# Side-chain swaps in a nanobody against a DNA alkylation repair enzyme

The starting design was a 123-residue nanobody that lay across a mostly helical surface of its target, a DNA alkylation repair enzyme from Actinomycetes. Nobody measured binding; every structure and outcome here is a computed prediction.

Target sequence: MTNSTQEIQQDLEDLSGHTILAVNEKHGDDHSVNLTKLRAVAKQLKKNHPLALELWATGDSNARLLALLIARTKEFSATELDTMLRESRTPKVRDWLVNYHVKNPRTLSSCAGTGSGRWTRM

Starting design: QVQLVETGGGLVQAGGSLRLSCAASGSGSIVVVMGWFRQAPGKEREFVATINFYRGTIYYADSVKGRFTISRDNGKNMVYLQMHSLKPEDTAIYYCAAKVVTLGRGISLVLYWGQGTQVTVSS

Predicted structure:
Amino acid sequence: MTNSTQEIQQDLEDLSGHTILAVNEKHGDDHSVNLTKLRAVAKQLKKNHPLALELWATGDSNARLLALLIARTKEFSATELDTMLRESRTPKVRDWLVNYHVKNPRTLSSCAGTGSGRWTRM
Amino acid sequence: QVQLVETGGGLVQAGGSLRLSCAASGSGSIVVVMGWFRQAPGKEREFVATINFYRGTIYYADSVKGRFTISRDNGKNMVYLQMHSLKPEDTAIYYCAAKVVTLGRGISLVLYWGQGTQVTVSS
């Protein structure tokens, strides 16, 4: 019942406004995830943590990248982040999880001797 | 791909009630928002109601507030429109719509439409 004006506007845009149309015709000659397209989808979805968790649960690497773009960092528990780190099967998904949500990305990239201990306390 | 199937349309007298249902089917997809639009003859399609499956937000067009209720089943891709106090002006083809994240050859956000169901309100 207590929805912000921005959330109301976003839901109306989800159905009444612009959309990304699925084309079943001869356009898809790129079989890999286009990061520009992925980010455009994330922009239209806006932040949506319950949807992010549903996307992550699919196990699809592309769905997991999208989940990480729309998840709200503050809504993760430390236990959820630990589980997701253990579930991350590809370097890109793991790097995005760390860089966007774990809040200590430089420890992984610049100083290996001190960074990993911080993950487990969060 | 996703298919939307509406049911529940028909002929009803003014002041009466109808309940529309819409089911979204298809594998490899996540429904984010479902809603209802309507189109009377000679008019543009207009918004009626939406429900966001993950935020839980519900919106109504001003013309139907207090008379129509949108709802969904938890865990199913089904949406309902309960219509009360129907007026001749509510006569239209009612379309179900859904925005869906598809996982096929990549990630897409796609708008799907149903075939529509006729609602006729006689005076």

Residues are numbered sequentially along each chain, not by an antibody scheme. The binder's CDR1 and CDR2 loops met the target between L45 and L55, while CDR3 reached from target L15 across L45 to A63. Each candidate was made from, and compared with, the best design so far, called the reference. All swaps were in the binder.

## 1. Positions 103 and 109

This candidate swapped L to D at position 103 and L to D at position 109, both in CDR3. L103 had rested on target T58, and L109 on target Q44 and L45. It was predicted to fall far below the reference and was dropped. No reliable pose emerged, plausibly because burying carboxylates in place of leucines is costly.

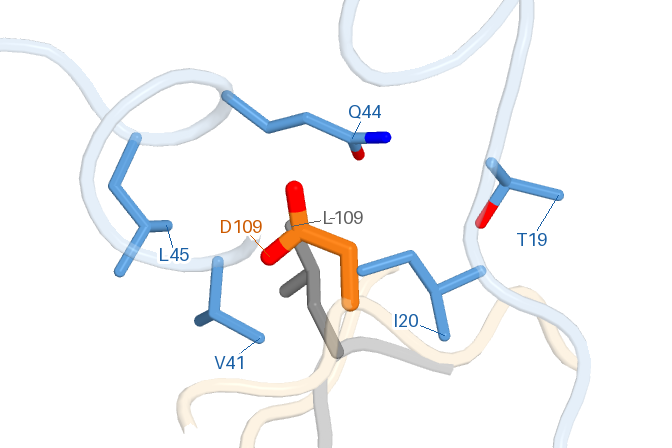
L to D at position 109, overlaid on the earlier pose, with the old side chain gray, the new one orange and target residues including V41, Q44 and L45 blue. Only one of the repeated predictions is pictured each time, with dashes for its possible hydrogen bonds; the text goes by what most predictions agree on, which may be fewer bonds.

## 2. Positions 52 and 106

The swaps were N to L at position 52 (CDR2) and G to N at position 106 (CDR3), whose old residues grazed target N48 and N62, respectively. The mutant was expected to bind much like the reference, which stayed. L52 found no lasting partner, and N106 only brushed target V23 and N34. A new hydrogen bond from the binder's R105 backbone to target N62 may have offset lost packing on target L15.

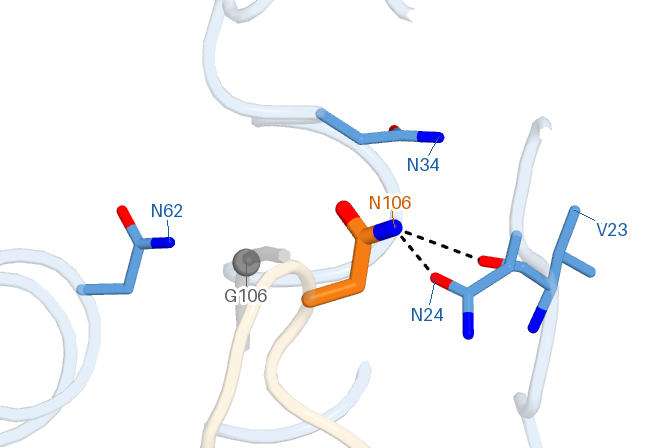
G to N at position 106, with target V23, N34 and N62.

## 3. Positions 109 and 111

CDR3 received L to N at position 109, which had contacted target Q44 and L45, and L to N at position 111, which had contacted target L15. The modelled binder held on far more loosely and was discarded. In a shifted pose, N109 hydrogen-bonded to target Q44, N111 had no stable contact, and binder K99 lost its hydrogen bond to the target backbone. The new polar contact apparently could not replace leucine packing.

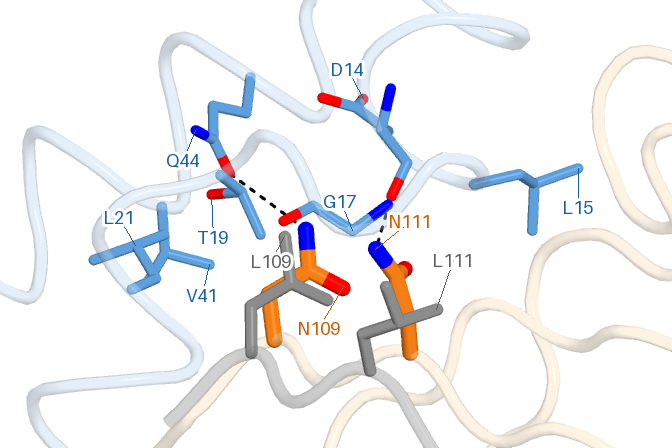
L to N at positions 109 and 111, with target L15, V41 and Q44.

## 4. Positions 101 and 104

V to I at position 101 came with G to R at position 104, both in CDR3. V101 had touched target L45, while G104 had no regular partner. Predicted binding was better, and this candidate became the reference. The pose moved, with I101 reaching target L45, L51 and L55 and R104 remaining unengaged. The larger isoleucine probably filled this leucine patch more fully, although neither swap was tested alone.

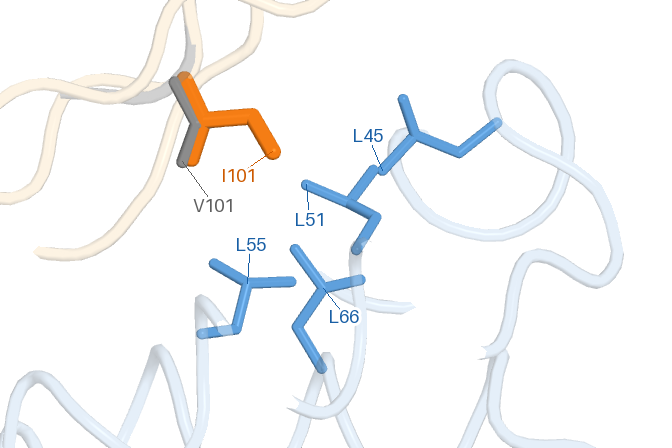
V to I at position 101, overlaid on the new pose, with target L45, L51, L55 and L66.

## 5. Positions 103 and 105

This CDR3 pair was L to D at position 103, which had lain against target T58, and R to M at position 105, which had no persistent contact. It shifted computed binding very unfavorably and was not kept. Without a trustworthy pose, new contacts could not be assigned. Aspartate at 103, shared with candidate 1, was the likelier cause.

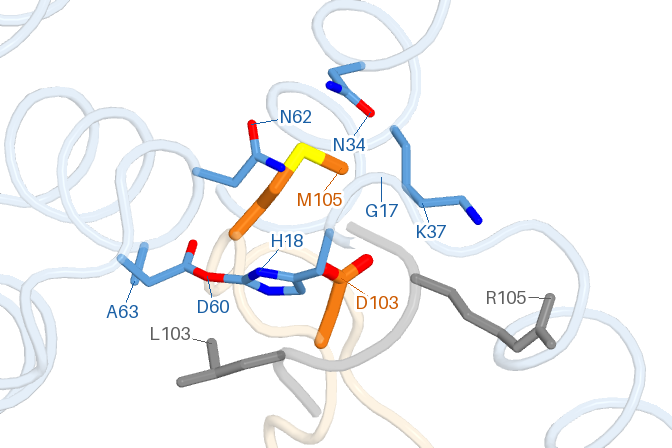
L to D at position 103 and R to M at position 105, overlaid on the earlier pose, with target H18, D60 and A63.

## 6. Positions 54 and 111

Y to W at position 54 (CDR2) accompanied L to I at position 111. Y54 had covered target P50, L51 and E54; L111 had no settled contact in this reference. The candidate roughly matched the reference in prediction and was not adopted. Although the pose moved, W54 kept the tyrosine's partners, and I111 met target L15 and L21. Either aromatic side chain seemed to suit position 54.

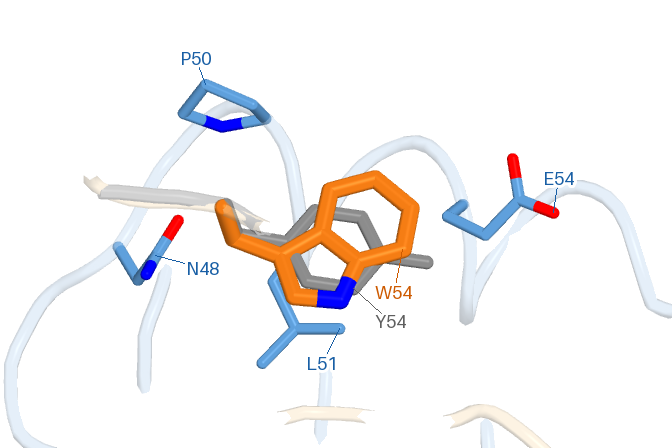
Y to W at position 54, overlaid on the new pose, with target P50, L51 and E54.

## 7. Positions 105 and 109

The swaps were R to L at position 105, previously unengaged, and L to S at position 109, previously against target V41, Q44 and L45. The mutant was expected to bind far less avidly, so the reference stood. Its pose was too uncertain to interpret, but small, polar serine probably could not cover the surface that leucine had.

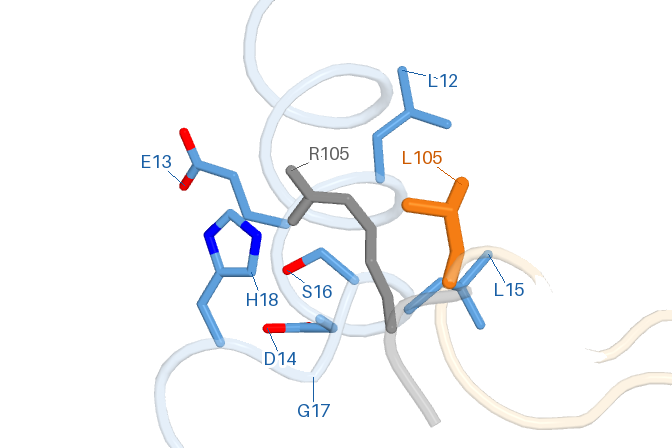
R to L at position 105, with target residues L12 through H18.

## 8. Positions 52 and 108

N to D at position 52 was paired with S to E at position 108 (CDR3). N52 had skimmed target N48, and S108 target L12 and K37. The binder was predicted to hold on more tightly and became the reference. In the adjusted pose, E108 formed a salt bridge with target K37, binder I107 exchanged target L66 for V41, and D52 had no lasting contact. The charge pair offered the simplest explanation, though D52 may have contributed.

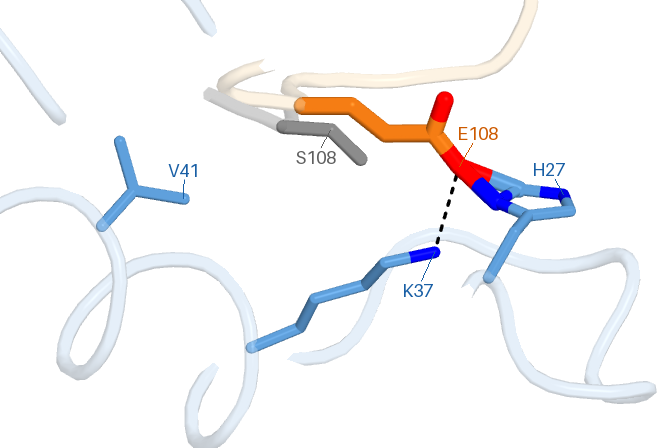
S to E at position 108, overlaid on the new pose, with target H27, K37 and V41.

## 9. Positions 32 and 54

This candidate carried V to T at position 32 (CDR1) and Y to K at position 54. V32 had sat on target L45 and L51, and Y54 on target P50, L51 and E54. Computed binding was far worse, and neither swap was kept. The binder shifted, and both new residues retained target L51, but T32 lost L45 and K54 lost P50. A salt bridge from K54 to target E54 apparently could not repay the lost nonpolar packing.

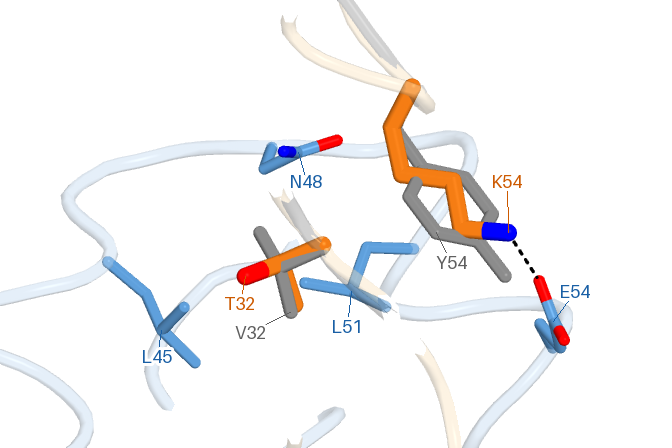
V to T at position 32 and Y to K at position 54, overlaid on the new pose, with target L45, L51 and E54.

## 10. Positions 105 and 107

R to G at position 105 joined I to V at position 107 in CDR3. R105 had lacked a steady partner, whereas I107 had nestled against target L38, V41, N62 and A63. The pair left predicted binding about where it was, and the reference remained. V107 gave up target A63, but binder L103 reached target D60 and A63 as the pose moved, perhaps compensating.

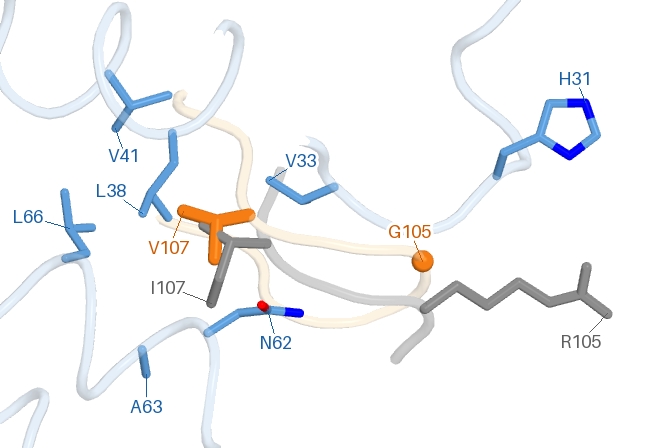
I to V at position 107 and R to G at position 105, with target L38, V41, N62 and A63.

## 11. Positions 54 and 99

The swaps were Y to T at position 54 and K to R at position 99 (CDR3). Y54 had lain on target P50, L51 and E54, and K99 had formed a salt bridge with target D14. The candidate was predicted to underperform the reference by a wide margin and was dropped. In a changed pose, T54 hydrogen-bonded to target N48 and kept L51, while R99 merely grazed target L15. Losing the ring, the salt bridge or both could explain the decline.

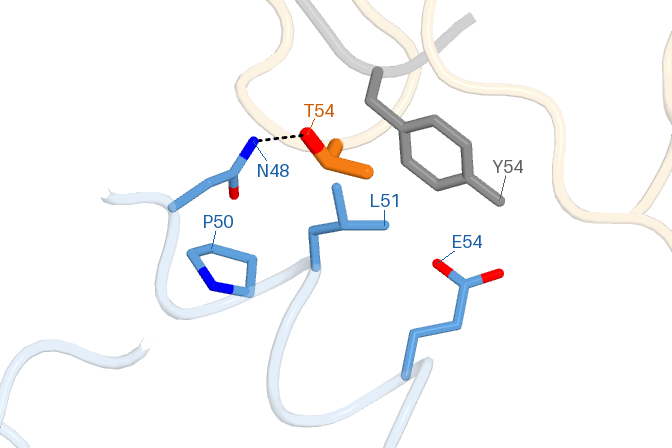
Y to T at position 54, with target N48, P50, L51 and E54.

## 12. Positions 52 and 109

D to E at position 52, which had no stable contact, came with L to T at position 109, which had covered target V41, Q44 and L45. The mutant was expected to bind less avidly and was set aside. The pose shifted, E52 stayed unengaged, and T109 hydrogen-bonded to target Q44. As with asparagine, that bond seemed a poor trade for hydrophobic packing.

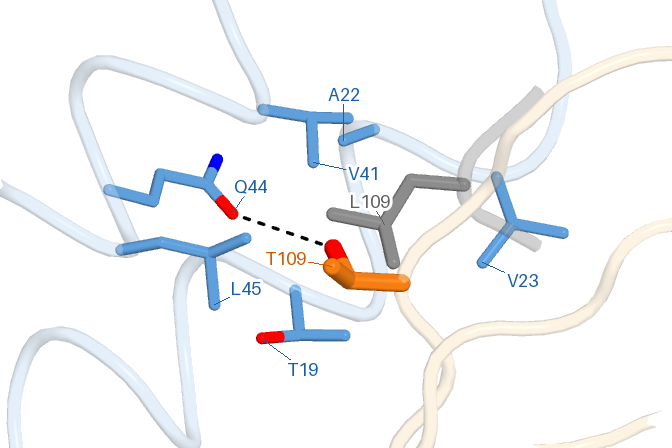
L to T at position 109, with target V41, Q44 and L45.

## 13. Positions 54 and 108

Y to L at position 54 replaced the ring on target P50, L51 and E54, and E to S at position 108 replaced the partner of target K37. The modelled binder held on far more loosely, leaving the reference in place. L54 touched target L51 and made a backbone hydrogen bond to target N48, while S108 scarcely reached target K37. Binder V32 also lost its packing as the pose moved. The missing ring and charge pair may both have mattered.

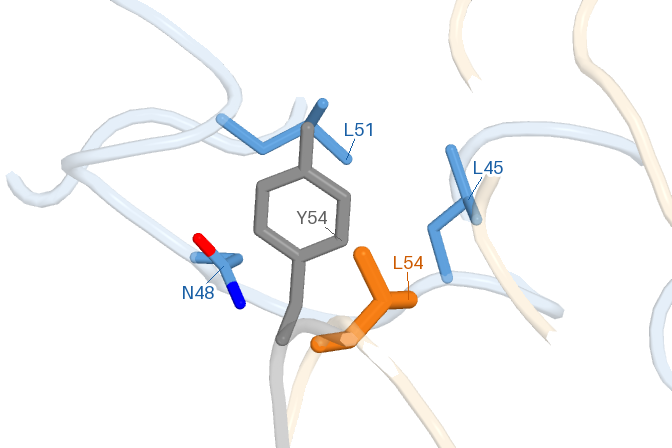
Y to L at position 54, overlaid on the new pose, with target L45, N48 and L51.

## 14. Positions 109 and 111

This candidate combined L to R at position 109 with L to Y at position 111. L109 had contacted target V41, Q44 and L45, and L111 target I20 and L21. Predicted binding was far worse, and the pair was rejected. R109 kept the leucine's partners, hydrogen-bonded to target Q44 and formed a salt bridge with target D11; Y111 engaged target D11 and L12. These gains did not explain the result, though the shifted pose cost binder V32 and I107 some packing.

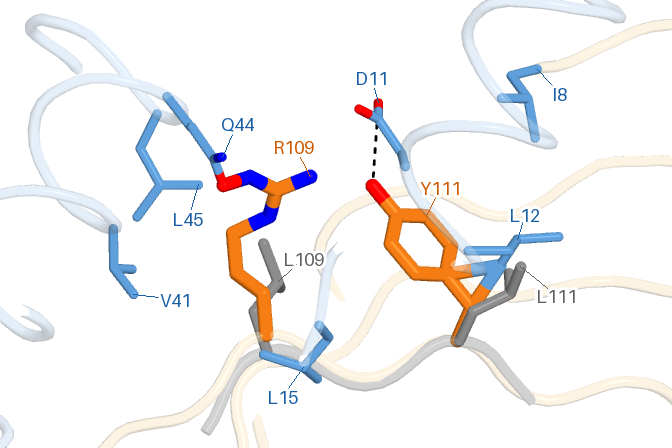
L to R at position 109 and L to Y at position 111, overlaid on the new pose, with target D11, L12, Q44 and L45.

## 15. Positions 59 and 103

The swaps were Y to A at position 59 (CDR2) and L to I at position 103. Y59 had only brushed target E7, I8 and D11, and L103 had rested on target T58. Computed binding was essentially unchanged, so the reference stayed. In a shifted pose, A59 had no regular contact and I103 touched target T58 and D60. The tyrosine seemed dispensable, and isoleucine an adequate substitute for leucine.

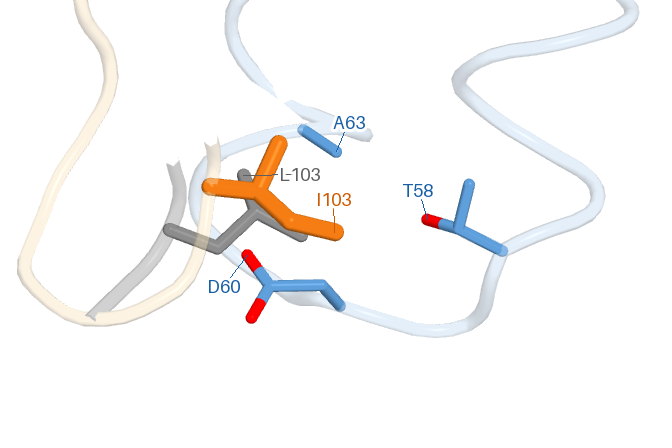
L to I at position 103, with target T58, D60 and A63.

## The final design and what the target wants

The best design was candidate 8, predicted to bind far better than the start and modelled with a confident interface. It carried N to D at position 52, V to I at position 101, G to R at position 104 and S to E at position 108.

Final design: QVQLVETGGGLVQAGGSLRLSCAASGSGSIVVVMGWFRQAPGKEREFVATIDFYRGTIYYADSVKGRFTISRDNGKNMVYLQMHSLKPEDTAIYYCAAKVITLRRGIELVLYWGQGTQVTVSS

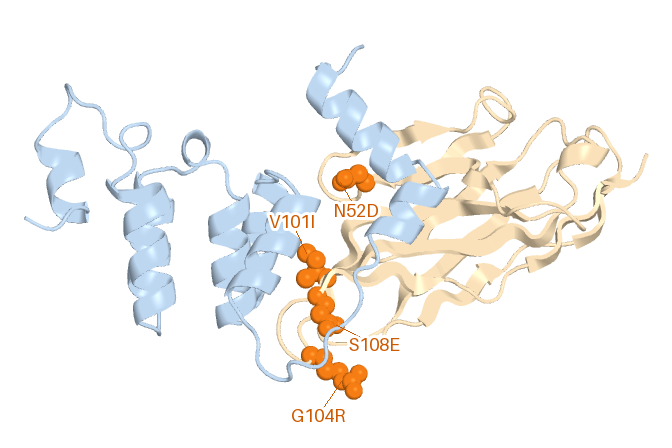
The whole final complex, with the target pale blue, the binder pale orange and side chains that differ from the start as orange spheres.

Because swaps came in pairs, preferences at single positions remained inferences. The predictions favored aliphatic binder residues on the target's hydrophobic helices: V32 and I101 around target L45 and L51, leucine or isoleucine at 103, isoleucine or valine at 107, and leucine at 109. They also favored an aromatic ring at binder position 54, lysine at 99 facing target D14, and glutamate at 108 facing target K37. They disfavored aspartate at 103, nonaromatic residues at 54, and every polar or charged replacement tried at 109, even those that added hydrogen bonds or a salt bridge.